# Designing a nanobody against the sorting nexin-4 PX domain

This site on the PX domain of sorting nexin-4 from Emericella nidulans mixes greasy helical side chains with acidic, basic and polar ones. A binder has to cover the nonpolar surface while giving the polar groups either partners or access to water.

Target sequence: VLECRVDTPIKENDGTKDAYISYLVTTHTDFKSFQKADFTVRRRFTDFVFLYKTLYREYPACAVPPLPDKHKMEYVRGDRFGAEFTTRRAWSLHRFLKRLTLHPVLRRAPLLAIFLESPDWNA

Starting nanobody: EVQLVESGGGLVQPGGSLTLSCAASGFTFSNYDMAWYRQAPGKKRELVAYITSKGSTSYMDSVKGRFTISRDNAKNSVYLQMNSLRAEDTAVYYCAKEPNPYSSSPDGRQRYWGQGTLVTVSS

The predicted pose of the binder on its target:
Amino acid sequence: VLECRVDTPIKENDGTKDAYISYLVTTHTDFKSFQKADFTVRRRFTDFVFLYKTLYREYPACAVPPLPDKHKMEYVRGDRFGAEFTTRRAWSLHRFLKRLTLHPVLRRAPLLAIFLESPDWNA
Amino acid sequence: EVQLVESGGGLVQPGGSLTLSCAASGFTFSNYDMAWYRQAPGKKRELVAYITSKGSTSYMDSVKGRFTISRDNAKNSVYLQMNSLRAEDTAVYYCAKEPNPYSSSPDGRQRYWGQGTLVTVSS
């Protein structure tokens, strides 16, 4: 099993020009290749974009699940920190990650494993 | 044993260029993803550029268009070409062998870091 959840948006660096939203990514796995069976990291939207673009380029024969269009998400200007926007985005990221973990080839990508577990992923 | 040795750091003026090199040994280089990370004083280490074992590349947004990661599997080396350097690029840059959590080898499942090479961008 490799099961993931994306939830709990939190505003980081609140009150600064560098403010952003992070999302909690929770993983449960019985694969012994991971260091733990249960672990969490926080990731921001641009980290998911990085993951998506790399997988898209690396696996051209696979139907890599889409992310929401970055430009259309920017239409939700000024309220990108609001609960409605961040909850909707968390749901979209959850579905994206769930589809990756269910894909027989993509679930084994080293970058996905690093994305789920690494404390040093700060793109 | 796994060794990563970075070189090419130094002092450069804004707008300048540097090429970082990382010589790898002690593992089957062509089987693993590689990356460059950086750590500015008082900040967390952050992913800068990523290259898969098959050669697909990805970059954090702040360096996209200015930095290029490449690898030469015949020389067991990874490179970071840095152009249009800015003061905010000042950091210690680390080469990393990225883990493959699905590897049967303990070394294959573990991330390894080089000692770092300092890049200072100052007028």
């Amino acid at each position: 099993v490799l099961e993931c959840r994306v939830d709990t948006p939190i505003k980081e660096n609140d009150g600064t020009k560098d403010a952003y939203i992070s999302y909690l990514v929770t993983t449960h796995t019985d694969f012994k290749s991971f260091q733990k069976a249960d672990f969490t990291v926080r990731r921001r939207f641009t980290d998911f974009v990085f993951l998506y673009k790399t997988l898209y380029r690396e696996y051209p024969a696979c139907a890599v699940p889409p992310l929401p269009d970055k430009h259309k998400m920017e239409y939700v200007r000024g309220d990108r920190f609001g609960a409605e926007f961040t909850t909707r985005r968390a749901w979209s990221l959850h579905r994206f990650l769930k589809r990756l973990t269910l894909h027989p080839v993509l679930r084994r990508a080293p970058l996905l494993a690093i994305f789920l577990e690494s404390p040093d992923w700060n793109a | 044993e796994v060794q990563l040795v970075e070189s090419g750091g130094g002092l450069v003026q804004p707008g300048g260029s540097l090429t970082l090199s990382c010589a790898a040994s002690g593992f089957t280089f062509s089987n693993y993803d590689m990356a460059w990370y950086r750590q500015a004083p008082g900040k967390k280490r952050e992913l800068v550029a990523y290259i898969t074992s098959k050669g697909s590349t990805s970059y954090m947004d702040s360096v996209k268009g200015r930095f290029t990661i490449s690898r030469d599997n015949a020389k067991n080396s990874v490179y970071l070409q840095m152009n249009s350097l800015r003061a905010e690029d000042t950091a210690v840059y680390y080469c990393a062998k990225e883990p493959n959590p699905y590897s049967s080898s303990p070394d294959g499942r573990q991330r390894y870091w080089g000692q770092g090479t300092l890049v200072t961008v100052s007028s």

All structures and effects described here come from computational assessment of the interface, not from experiments. Numbering is sequential along each chain and follows no antibody scheme. Each variant is compared with the parent sequence, the best design up to that point.

## S58D

Q: Binder S58 in CDR2 rests against target F50 and hydrogen-bonds to target T54. What does aspartate do here?

A: It brings a large predicted loss, and the nanobody cannot be placed reliably. Burying a charge beside an aromatic ring is probably costly.

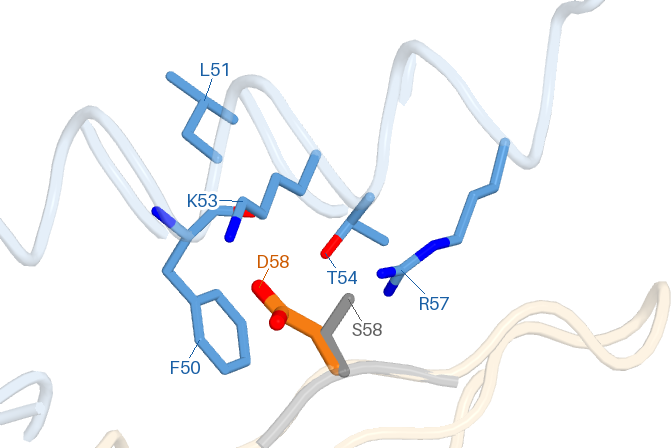
S58D on the parent's pose, with the old side chain gray, the new one orange and target residues, including F50 and T54, blue. Dashes in these pictures mark polar contacts in a single prediction; the text counts only contacts that most of the models share.

## D33L

Q: Binder D33 in CDR1 only grazes target P110 and L111. How does leucine fare?

A: It is predicted to be very harmful. Leucine reaches target I114, but the nanobody sits differently, suggesting that aspartate helps maintain the original arrangement.

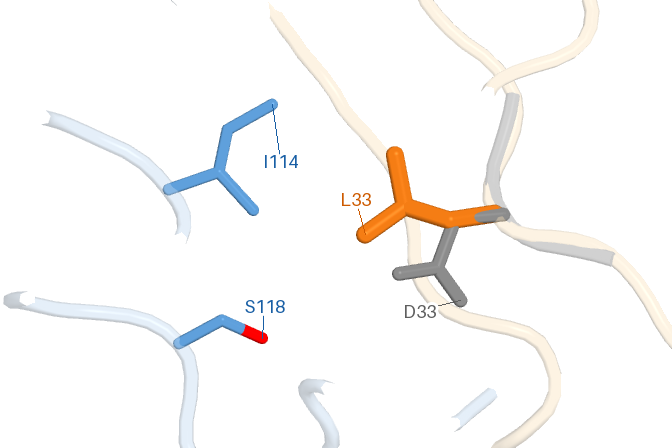
D33L near target I114 and S118, with the parent overlaid on the variant's pose.

## D33M

Q: What if flexible methionine replaces the same D33, at the fringe of target P110 and L111?

A: The predicted loss is large, and no dependable binding geometry emerges. Aspartate's sparse contacts do not explain this, though it may support the binder's loop structure.

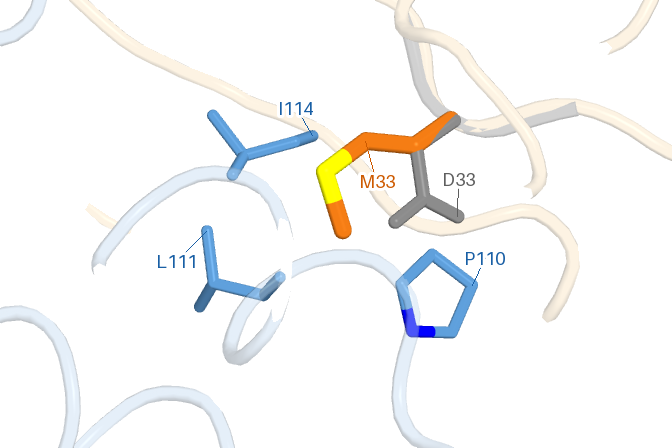
D33M on the parent's pose, near target P110, L111 and I114.

## Y102E

Q: Binder Y102 in CDR3 lies against target F31 and R108 and hydrogen-bonds to the backbone of target R107. What follows from glutamate?

A: The mutation is predicted to be harmful. Glutamate forms a salt bridge with target R108 but drops the other partners. Binder N100 also leaves target P110, and binder P101 loses its backbone hydrogen bond to target S33. The charge pair apparently cannot replace the ring's broader fit.

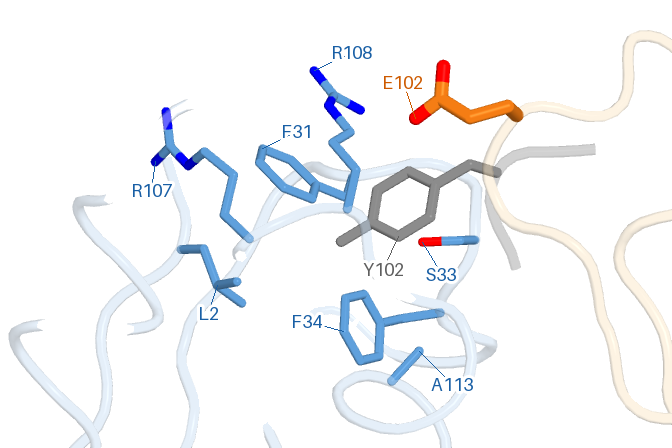
Y102E among target F31, S33, R107 and R108.

## P99A

Q: Binder P99 in CDR3 leans on target I114. How does alanine compare?

A: It is predicted to be harmless, with no clear gain, so proline stays. Alanine merely brushes target P110 and I114, while binder L47 gains a hydrogen bond between its backbone and that of target D120. These changes may offset each other.

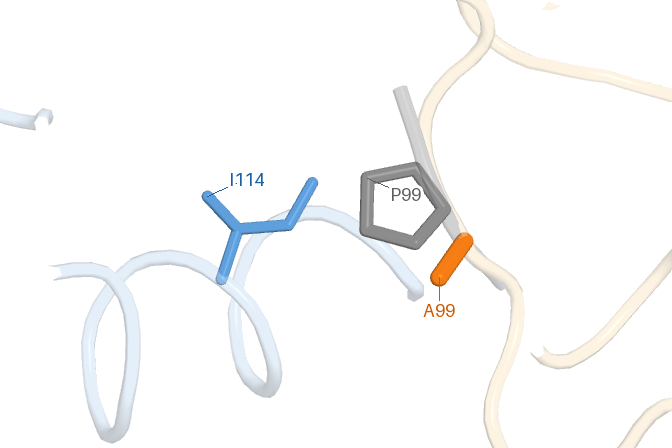
P99A beside target I114.

## R111N

Q: Binder R111 in CDR3 hydrogen-bonds to target S118 and forms a salt bridge with target D120. What happens with asparagine?

A: A large predicted loss results, leaving the nanobody's position uncertain. Short, neutral asparagine cannot form the salt bridge and probably lacks the reach to span both partners.

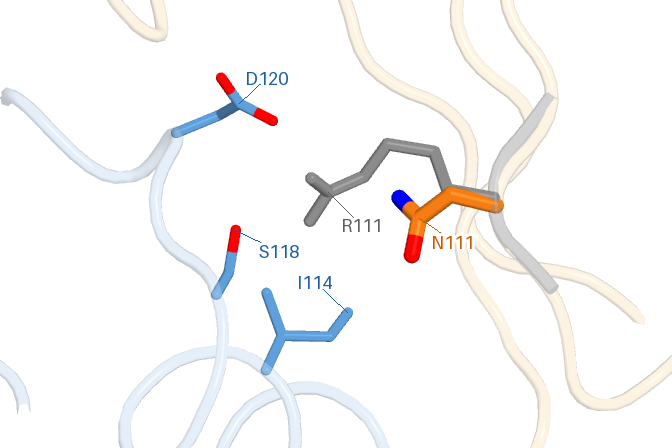
R111N on the parent's pose, near target I114, S118 and D120.

## S56Q

Q: Binder S56 in CDR2 hydrogen-bonds to target E58. What is the effect of glutamine, another hydrogen-bond donor?

A: Glutamine is predicted to be very harmful, and no trustworthy complex emerges. Its longer side chain may overshoot a partner that a short hydroxyl meets neatly.

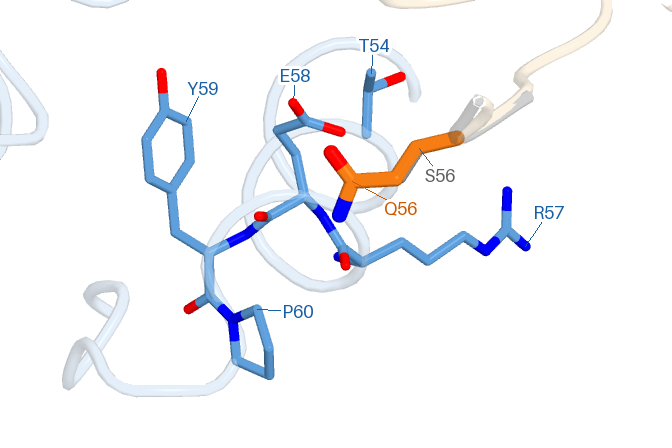
S56Q on the parent's pose, near target T54, R57 and E58.

## R111K

Q: Lysine retains the charge of binder R111, the partner of target S118 and D120. How does this variant do?

A: It suffers a large predicted loss. Lysine touches target D120, but the salt bridge and the bond to target S118 vanish, as does binder P101's backbone bond to target S33. Arginine's broad, forked tip seems to supply geometry that charge alone cannot.

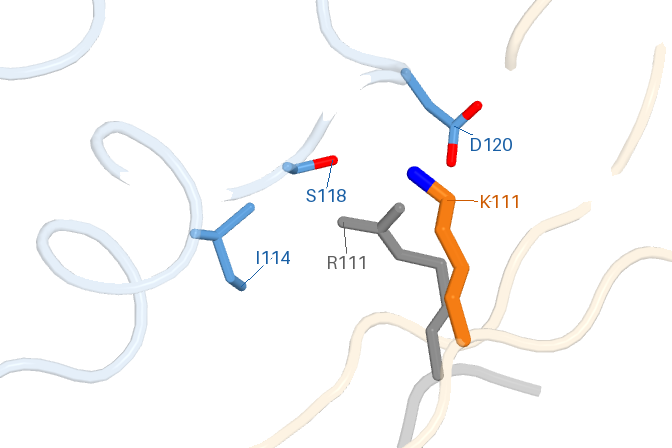
R111K with target I114, S118 and D120.

## R109Y

Q: Binder R109 in CDR3 sits against target S33. What comes of tyrosine?

A: This variant is predicted to be very harmful, and its placement is unreliable. The modest original contact does not account for so large an effect, though arginine's charge or flexibility may matter.

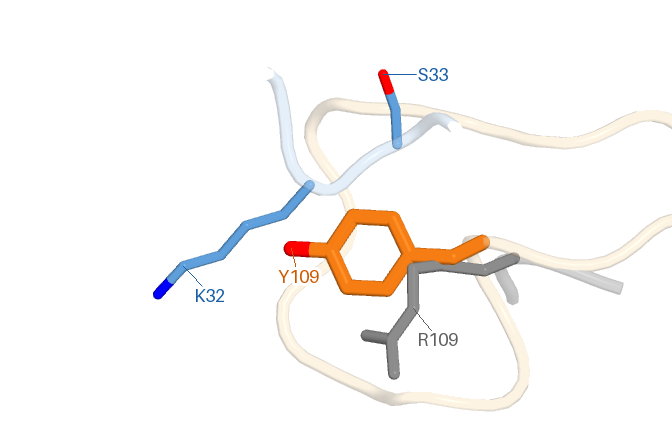
R109Y beside target K32 and S33.

## Y50H

Q: Binder Y50 in CDR2 nestles among target F50, L111 and I114. How does histidine's ring compare?

A: The predicted loss is large, with no well-defined binding arrangement. A smaller, more polar ring probably covers this hydrophobic patch poorly.

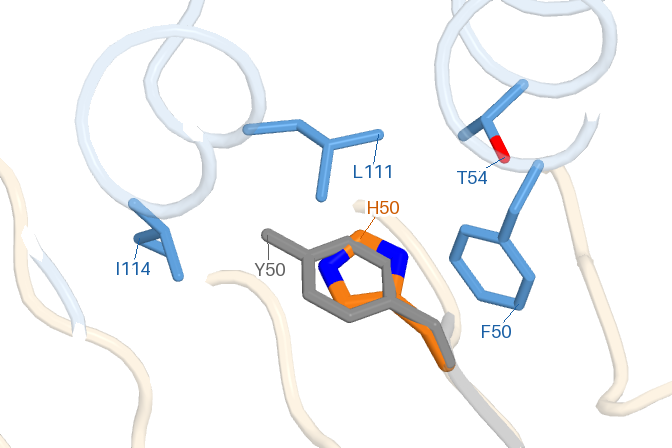
Y50H on the parent's pose, among target F50, T54, L111 and I114.

## K54G

Q: Binder K54 in CDR2 lies alongside target E58. What does glycine do?

A: Removing the side chain is predicted to be very harmful, and the nanobody has no convincing placement. Glycine takes away packing and positive charge beside an acid, and it may also loosen the loop.

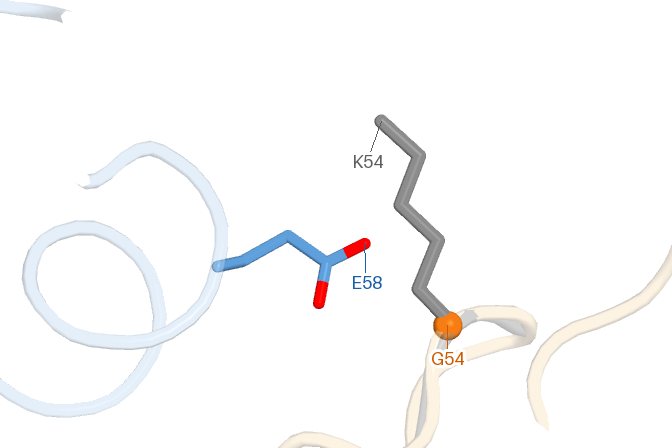
K54G on the parent's pose, beside target E58.

## K54R

Q: What if arginine replaces binder K54, next to target E58?

A: This is predicted to be helpful, and K54R joins the parent sequence. Arginine keeps the contact with target E58 and adds a salt bridge, probably because its tip meets the carboxylate more readily. In the framework, binder L47 gains a backbone-to-backbone hydrogen bond with target W121, which binder M60 now touches too.

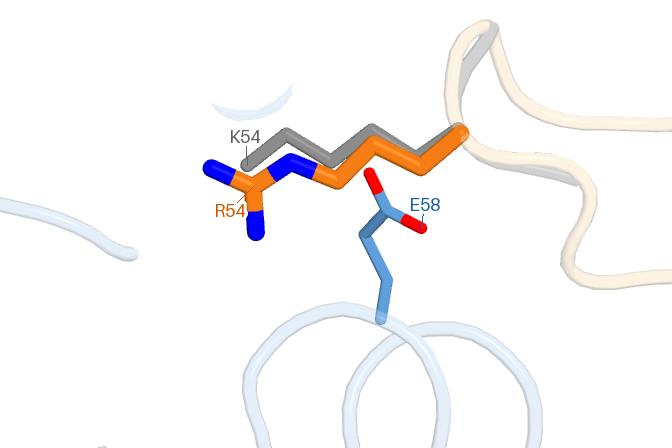
K54R beside target E58.

## Y102L

Q: Binder Y102 contacts target F31, R108 and the R107 backbone. How does nonpolar leucine fare?

A: Leucine gives a large predicted loss, retaining only target R108. Binder M60 and N100 lose their packing with target W121 and P110, respectively, and binder P101 loses its backbone bond to target S33. As with glutamate, the missing ring and hydroxyl may leave CDR3 less well seated.

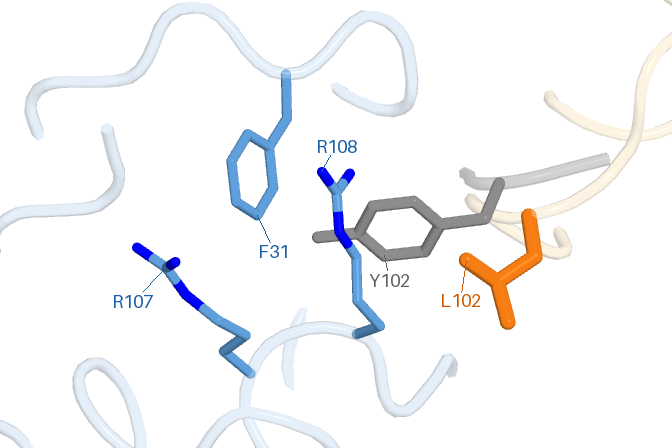
Y102L with target F31, R107 and R108.

## T52R

Q: Binder T52 in CDR2 touches and hydrogen-bonds to target E58. What does another arginine near this acid do?

A: It is predicted to be very harmful, and the complex is left poorly defined. There is probably too little room for arginine where compact threonine fits, however complementary the charge.

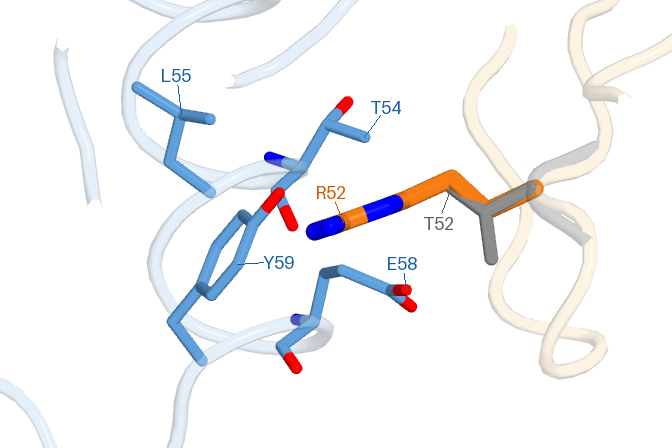
T52R on the parent's pose, near target T54, L55, E58 and Y59.

## S56T

Q: In the parent sequence, binder S56 both touches and hydrogen-bonds to target E58. What changes with threonine?

A: The result is a predicted gain, and S56T is carried forward. Threonine preserves both interactions and also presses against target R57, while binder S58 gains packing with target T54. Unlike glutamine, it likely adds surface while keeping a hydroxyl close to the backbone.

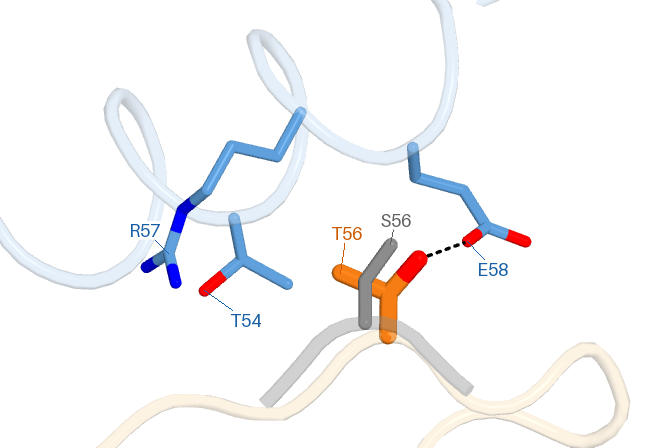
S56T with target T54, R57 and E58.

## R109L

Q: What does leucine do in place of binder R109, against target S33?

A: It is predicted to be harmful, so arginine stays. Leucine finds no lasting partner. Binder P101 gains contact with target R108, but binder E46 and T56 lose packing with target A123 and E58, respectively, and binder S58 loses a hydrogen bond to target R57. Together with the tyrosine variant, this suggests that arginine helps orient the nanobody indirectly.

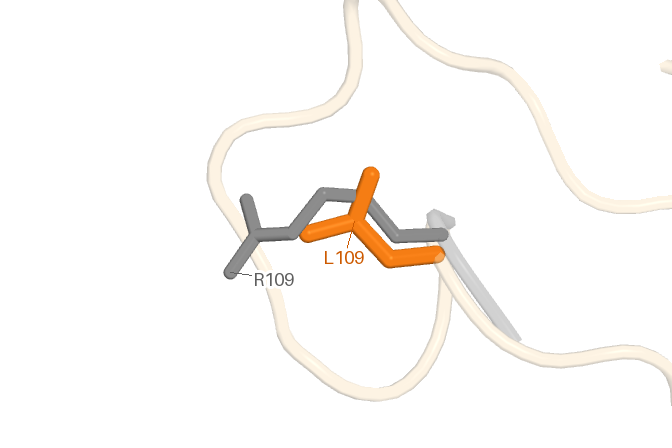
R109L with the parent overlaid on the variant's pose and no target residue near enough to draw.

## The resulting design

The best design carries K54R and S56T, both in CDR2. It shows a large predicted gain over the starting nanobody, and its interface is modelled with confidence.

Final sequence: EVQLVESGGGLVQPGGSLTLSCAASGFTFSNYDMAWYRQAPGKKRELVAYITSRGTTSYMDSVKGRFTISRDNAKNSVYLQMNSLRAEDTAVYYCAKEPNPYSSSPDGRQRYWGQGTLVTVSS

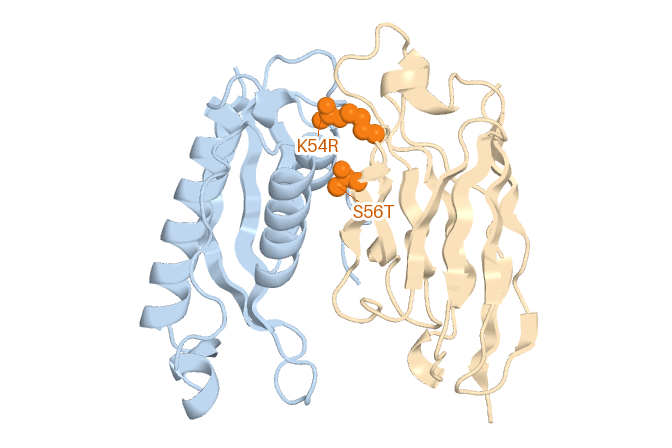
The whole final complex, with the target pale blue, the binder pale orange and the K54R and S56T side chains as orange spheres.

## What this target wants from a binder

The predictions favor surrounding target E58 with an arginine at binder position 54 and compact hydroxyl side chains at 52 and 56, where threonine does best among those tried. They also favor binder Y50 over the hydrophobic patch of target F50, L111 and I114, and small, neutral S58 beside target T54.

In CDR3, the preferred residues are Y102 against target R108, R109 beside target S33, and R111 spanning target S118 and D120. The framework, untested by mutation, adds modelled contacts: binder Y37, R45 and W113 meet target D120, and binder L47 meets target F50 and W121.

The predictions argue against an acid at binder position 58, long side chains at 52 or 56, glycine at 54, hydrophobic replacements at 33 or 109, and giving up either interface tyrosine. Even lysine for R111 is disfavored. Here, predicted affinity rises with small extensions that keep an existing contact and add another.